User: What chemical problem does this site on the Leptospira WGR domain protein pose for a nanobody?

Target: MKHHLTYKDDKSDKFWNIEVSGTSFTVTYGKTGTAGQTSVKDFDTEEKCLKEVQKLLSEKLKKGYMEGEERASSAPVAKKMHRRKSRR

Starting nanobody: DVQLVESGGGSVQAGGSLRLSCAASGKTYLIAVMGWFRQAPGKEREGVAAGNDNGNYTYYADSVKGRFTVSLDNAENTVYLQMNSLKPEDTALYYCAATTVSDPDYDNPFKDGYWGQGTQVTVSS

Folding the sequences together gives this model.
Amino acid sequence: MKHHLTYKDDKSDKFWNIEVSGTSFTVTYGKTGTAGQTSVKDFDTEEKCLKEVQKLLSEKLKKGYMEGEERASSAPVAKKMHRRKSRR
Amino acid sequence: DVQLVESGGGSVQAGGSLRLSCAASGKTYLIAVMGWFRQAPGKEREGVAAGNDNGNYTYYADSVKGRFTVSLDNAENTVYLQMNSLKPEDTALYYCAATTVSDPDYDNPFKDGYWGQGTQVTVSS
């Protein structure tokens, strides 16, 4: 299982990729066009891994990321603006 | 959710050393980056040092390069800050911070991150 997500607006042009291998997933993220940074997370079971992957994907899509492969019609919410936290 | 608890602060004379620790709990398996910030009275909070979970990224503020070393222990979900050759200017409240794989924003990596309560470091001359 592999997903490629992108986010682009006036200020940002970035990607977030996730790939599942067995009981682990790998996230790669950064500025579009760069290699980015990578994080690997391991789980006891494939089911726990896939559950967390689906949660992360849902969160990214809600933030306005768009699937980079053949995702149907859903265009990014082009006007969805990042809401800055005022603390810390 | 991730909770962070700092320890190791205290008083030391100039030239001395301290080692700060920050233990993470909760959804620690999602942590991607951990780091240290500090705030002295009357000053803005500044980044001190940070490292990622696979060890191929480290950051140090210019004011601490060569004196401070950050390290992560992924098995213990703990970040350390070894502070050597301490100066009175290092006196501050030191905060631990963490980001997860869900929220790694390359523009502002700790924007939506988790923060500890801080540990005081006091360096007397």
């Amino acid at each position: 299982m592999k997903h490629h997500l992108t986010y682009k607006d006036d200020k940002s042009d970035k990607f977030w990729n996730i790939e599942v291998s067995g009981t682990s997933f790998t996230v790669t993220y950064g500025k579009t066009g760069t290699a980015g940074q990578t994080s690997v997370k391991d789980f006891d079971t494939e089911e726990k891994c896939l559950k967390e992957v689906q949660k992360l994907l849902s969160e990214k899509l809600k933030k306005g990321y768009m699937e980079g492969e053949e995702r149907a019609s859903s265009a990014p919410v082009a006007k969805k603006m990042h809401r800055r936290k005022s603390r810390r | 959710d991730v909770q962070l608890v700092e320890s190791g602060g205290g008083s030391v004379q100039a030239g001395g050393s301290l080692r700060l620790s920050c233990a993470a709990s909760g959804k620690t398996y999602l942590i991607a980056v951990m780091g240290w910030f500090r705030q002295a009275p009357g000053k803005e909070r500044e980044g001190v040092a940070a490292g990622n979970d696979n060890g191929n990224y480290t950051y140090y503020a210019d004011s601490v390069k060569g004196r401070f070393t950050v390290s992560l222990d992924n098995a213990e979900n703990t970040v350390y800050l070894q502070m050597n050759s301490l100066k009175p200017e290092d006196t501050a409240l030191y905060y631990c911070a963490a980001t997860t794989v869900s929220d790694p924003d390359y523009d502002n990596p700790f924007k939506d991150g988790y923060w500890g309560q801080g540990t005081q470091v006091t360096v007397s001359s």

Advisor: The site spans strands and a helix, mixing charged lysines such as Lys14, Lys41 and Lys63 with nonpolar Phe25, Val27 and Leu56. A binder has to accommodate both. Every structure here, and every gain, loss or tie, is a computational estimate rather than a measurement. Numbering is sequential along each chain, not by antibody convention. Swaps are always in the binder, and each trial modifies the template, the best design so far.

User: The first trial changes CDR3: proline 104 to tryptophan, tyrosine 106 to lysine and aspartate 107 to tyrosine. On the target, Pro104 rests against Tyr29, Tyr106 against Lys14, Gly30 and Lys31, and Asp107 hydrogen-bonds to Ser12. Is this variant predicted to bind better?

Advisor: No, predicted worse. No reliable binding arrangement emerges, and no single swap can be blamed.

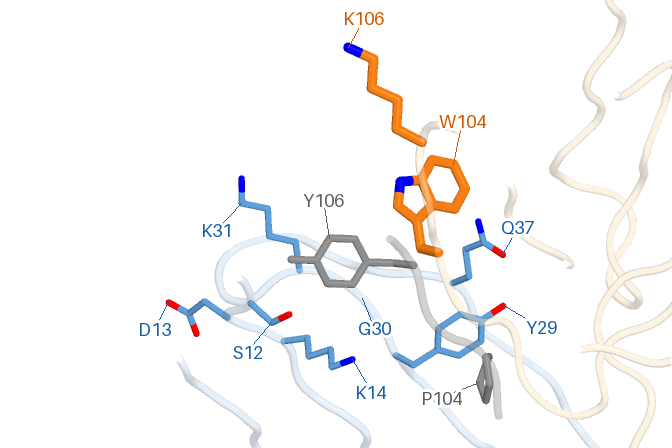
Proline 104 to tryptophan and tyrosine 106 to lysine, overlaid on the earlier pose near target Lys14 and Tyr29, with old side chains gray, new ones orange and target residues blue. In every panel, a dashed line is a polar contact in that particular model; some don't hold up in repeat predictions, and the text doesn't count them.

User: Next come valine 33 to glutamine in CDR1, with serine 102 to alanine and tyrosine 114 to asparagine in CDR3. Val33 grazes target Tyr29 and Gln37, Ser102 hydrogen-bonds to target Glu59 and Lys60, and Tyr114 has no lasting contact. Do these compromise predicted binding?

Advisor: No, they improve it greatly, and all three enter the template. Gln33 hydrogen-bonds to target Tyr29 and Gln37, and binder Asn52 also bonds to Gln37. Ala102 keeps only its backbone bond to Lys60, while Asn114 stays unengaged. The new polar network may help, but the swaps share the credit.

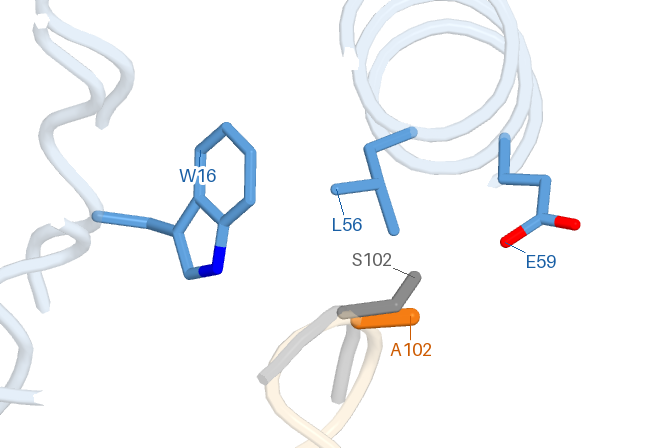
Serine 102 to alanine near target Trp16, Leu56 and Glu59, with the old binder overlaid on the new pose.

User: Asp103 in CDR3 forms a salt bridge with target Lys63. Is aspartate 103 to asparagine likely to strengthen binding?

Advisor: No, it probably weakens it. A hydrogen bond replaces the salt bridge, the binder shifts, and its Pro104 leaves target Trp16. The missing charge may explain this.

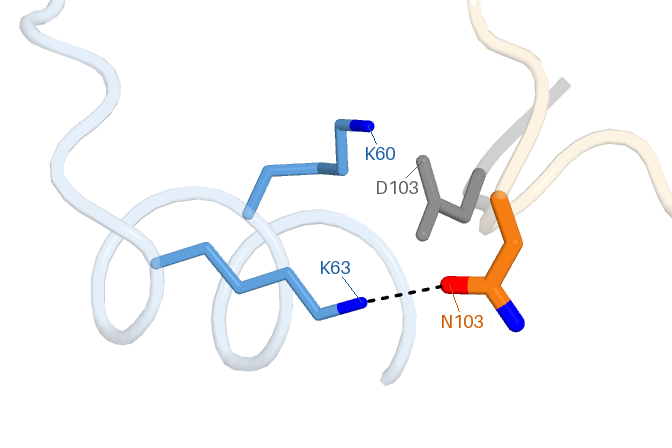
Aspartate 103 to asparagine beside target Lys60 and Lys63.

User: Asp107 has no stable contact in this template. Is aspartate 107 to tryptophan predicted to give a better binder?

Advisor: No, predicted comparable, so the template stands. The pose moves, but the large ring finds no lasting partner either.

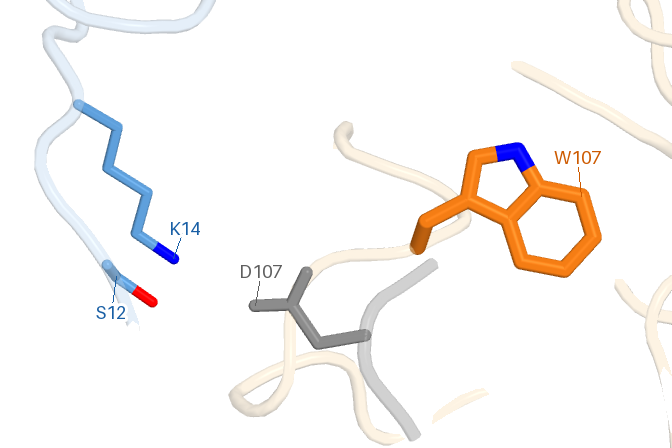
Aspartate 107 to tryptophan near target Ser12 and Lys14.

User: Does aspartate 103 to glutamate, at the salt bridge with target Lys63, compromise modelled binding?

Advisor: Yes, it does. Glu103 only brushes Lys60 and Lys63. Binder Tyr29, Asn52 and Pro104 also lose contacts with target Lys41, Gln37 and Trp16, respectively. Charge alone seems insufficient, as the extra carbon may misplace the carboxylate.

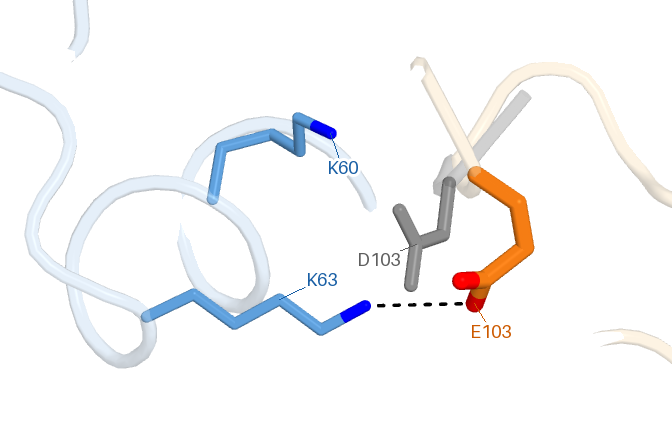
Aspartate 103 to glutamate beside target Lys60 and Lys63.

User: Tyr106 now lacks a persistent target contact. Is tyrosine 106 to valine likely to strengthen binding?

Advisor: Yes, likely, and Val106 joins the template. It makes no persistent contact here either, so the contacts leave the gain unexplained.

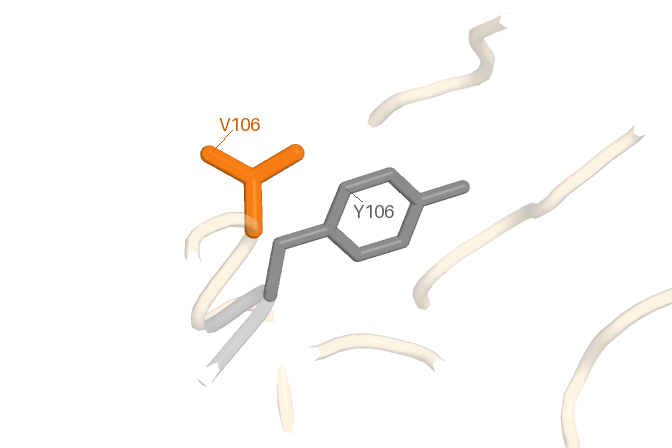
Tyrosine 106 to valine, with no target residue near enough to draw.

User: Gln33 hydrogen-bonds to target Tyr29 and Gln37. Is the glutamine 33 to glycine variant predicted to be better?

Advisor: No, predicted far worse. Glycine loses both bonds, suggesting that this position needs a polar side chain long enough to reach them.

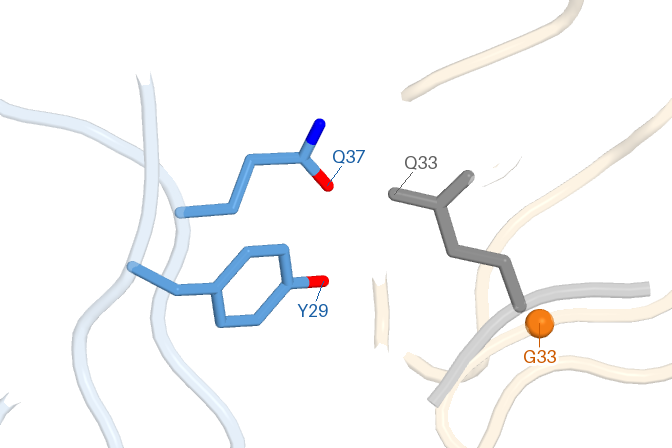
Glutamine 33 to glycine beside target Tyr29 and Gln37.

User: In the current template, Asp103 just skims target Lys60. Does aspartate 103 to serine compromise predicted binding?

Advisor: Yes, severely. Serine merely grazes target Lys63. These faint contacts explain little, but all three replacements fit a preference for a short, negative side chain near the lysines.

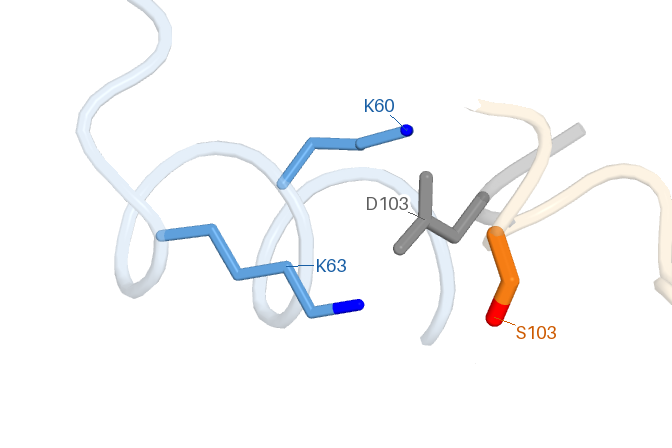
Aspartate 103 to serine near target Lys60 and Lys63.

User: Ile31 in CDR1 makes a backbone hydrogen bond to target Lys41. Is isoleucine 31 to glutamine likely to strengthen binding?

Advisor: No, it probably weakens it greatly. That bond survives, but binder Tyr29 loses its own backbone bond to Lys41. The branched, nonpolar isoleucine may help hold the loop in shape.

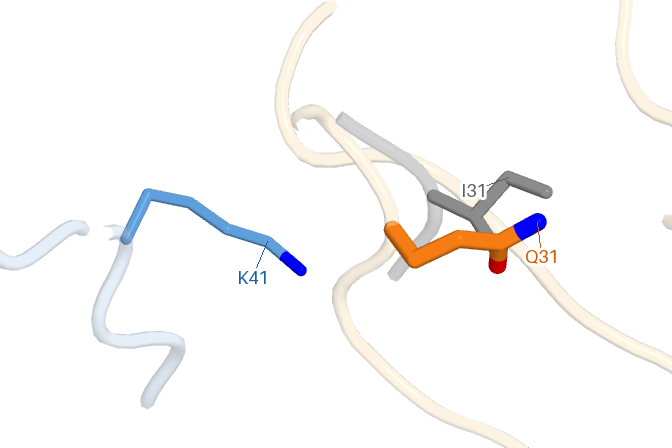
Isoleucine 31 to glutamine beside target Lys41.

User: Asn54 in CDR2 hydrogen-bonds to the backbone of target Thr38. Is asparagine 54 to histidine predicted to bind better?

Advisor: No, predicted much worse. Histidine lies against target Ser39 instead. Its bulkier ring apparently cannot reproduce the small amide's bond to the strand.

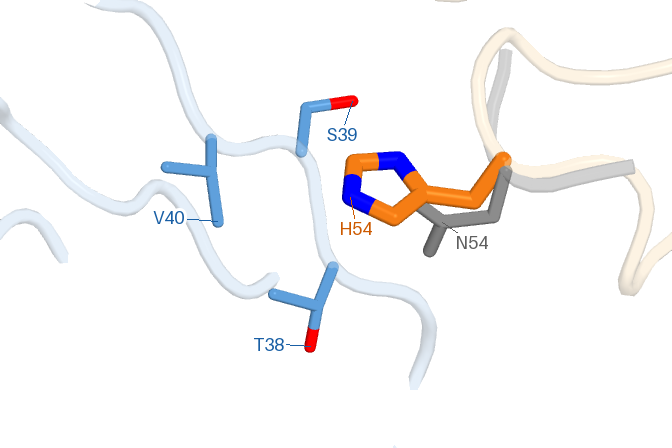
Asparagine 54 to histidine near target Thr38, Ser39 and Val40.

User: Asp112 in CDR3 has no regular partner on the target. Does aspartate 112 to tyrosine compromise modelled binding?

Advisor: Yes, heavily, and the complex has no dependable pose. Contacts don't explain it, though losing negative charge near a lysine-rich surface could matter.

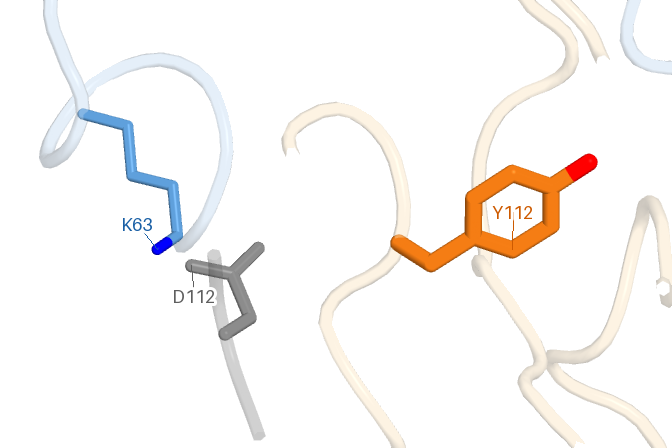
Aspartate 112 to tyrosine, overlaid on the earlier pose near target Lys63.

User: Pro104 sits against target Trp16 and Tyr29. Is proline 104 to isoleucine likely to strengthen binding?

Advisor: Yes, a large gain is predicted, and the template takes Ile104. It leaves Trp16, keeps Tyr29 and adds a backbone hydrogen bond to target Lys60. Binder Ala102 gains a backbone bond to target Lys63, and Asp107 a salt bridge to target Lys14, although binder Tyr29 and Val101 lose contact with target Lys41. Removing proline's ring frees a backbone NH and may let the loop settle more favorably.

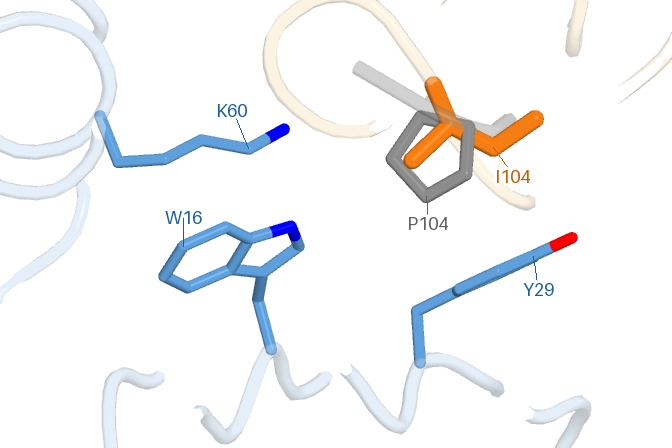
Proline 104 to isoleucine near target Trp16, Tyr29 and Lys60.

User: Now take glutamine 33 to lysine, valine 101 to isoleucine and isoleucine 104 to aspartate together. On the target, Gln33 bonds to Tyr29 and Gln37, Ile104 touches Tyr29 and Lys60, and Val101 in CDR3 bonds to Trp16 through its backbone while nestling among Phe25, Val27 and Leu56. Is this variant predicted to be better?

Advisor: No, predicted far worse. Lys33 bonds only to Gln37, Ile101 trades Val27 for target Lys41, and Asp104 bonds to Tyr29 but loses Lys60. Binder Asn52 and Tyr57 both leave Gln37, while binder Tyr29 and Leu30 gain contacts with Lys41 and Leu56. Disruption around Gln37 may contribute, but the swaps cannot be separated here.

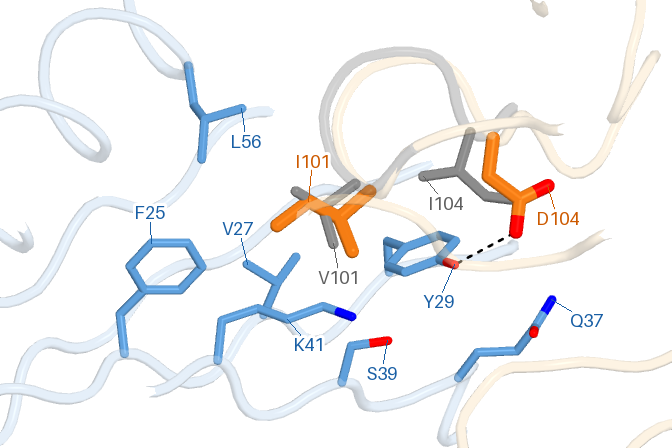
Valine 101 to isoleucine and isoleucine 104 to aspartate near target Phe25, Val27, Tyr29 and Leu56.

User: Leu30 in CDR1 leans on target Glu52. Does leucine 30 to serine compromise predicted binding?

Advisor: Yes, substantially. Serine loses Glu52 and scarcely reaches target Lys41. It is probably too small to cover the helix surface as leucine does.

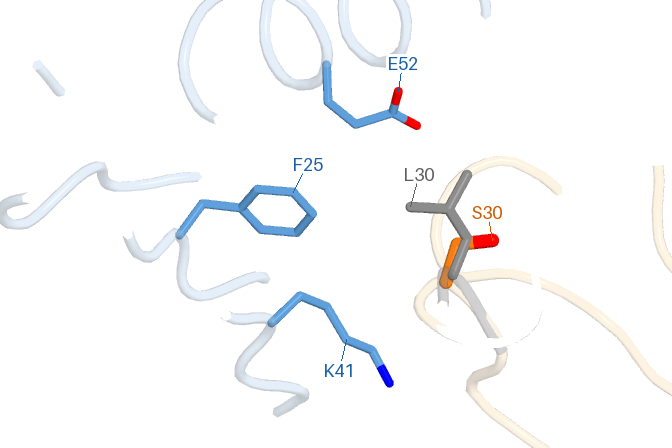
Leucine 30 to serine near target Phe25, Lys41 and Glu52.

User: Is valine 101 to isoleucine alone, against target Trp16, Phe25, Val27 and Leu56, likely to strengthen binding?

Advisor: No, probably neutral, and valine stays. Isoleucine again trades Val27 for target Lys41. Binder Tyr29 regains its Lys41 bond, while Asp112 loses the salt bridge it makes to target Lys63 in this template. The extra carbon seems tolerated, which points toward Lys33, Asp104 or the combination for the earlier triple swap's loss.

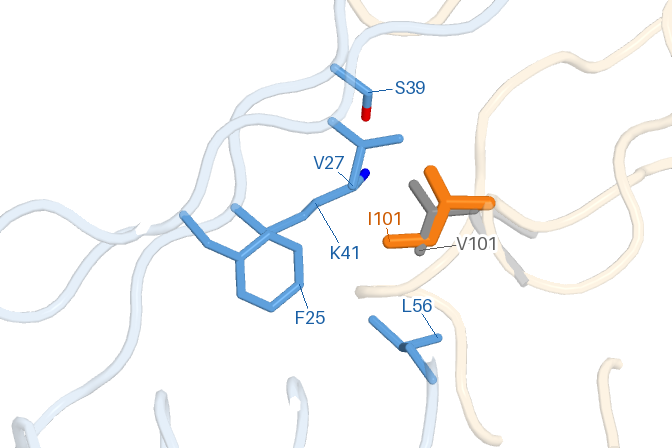
Valine 101 to isoleucine near target Phe25, Val27, Lys41 and Leu56.

User: Binder Tyr29 in CDR1 rests on target Phe43. Is tyrosine 29 to isoleucine predicted to give a better binder?

Advisor: No, predicted comparable, leaving the template unchanged. Isoleucine keeps Phe43 and adds a backbone bond to target Lys41. The pose shifts, and binder Lys27 forms a salt bridge with target Glu52. Nonpolar bulk seems sufficient here without a ring.

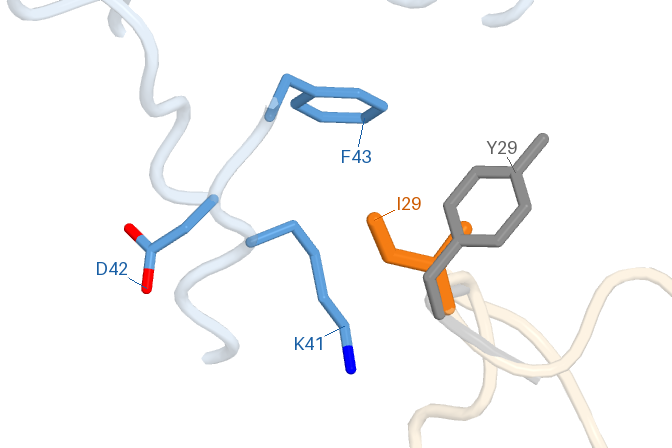
Tyrosine 29 to isoleucine near target Lys41 and Phe43, with the old binder overlaid on the new pose.

User: Which design comes out best overall?

Advisor: The one carrying Gln33, Ala102, Ile104, Val106 and Asn114. It is predicted to bind far better than the start, with a confidently modelled interface.

Final nanobody: DVQLVESGGGSVQAGGSLRLSCAASGKTYLIAQMGWFRQAPGKEREGVAAGNDNGNYTYYADSVKGRFTVSLDNAENTVYLQMNSLKPEDTALYYCAATTVADIDVDNPFKDGNWGQGTQVTVSS

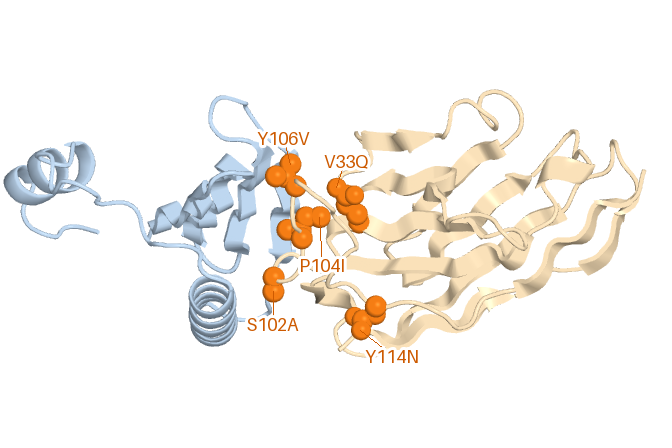
The final complex, target pale blue and binder pale orange, with side chains that differ from the start as orange spheres.

User: What does this target want from a binder?

Advisor: The predictions favor nonpolar side chains on the target's exposed carbon surfaces: valine or isoleucine at binder position 101 against Phe25 and Leu56, isoleucine at 104 against Tyr29, leucine at 30 against Glu52, and tyrosine or isoleucine at 29 against Phe43. They also favor isoleucine at 31 and valine over tyrosine at 106.

Along the target's strands, they favor amides: binder Gln33 and Asn52 at Gln37, and Asn54 at the Thr38 backbone. Aspartates meet the target's lysines, with 53 at Lys41, 105 and 107 at Lys14, and 103 and 112 at Lys63, although 53 and 105 are never varied and 107 tolerates tryptophan in an earlier template.

The predictions argue against lengthening or neutralizing Asp103, shrinking Gln33 or Leu30, making Ile31 polar, putting rings at 54 or 112, and keeping proline at 104.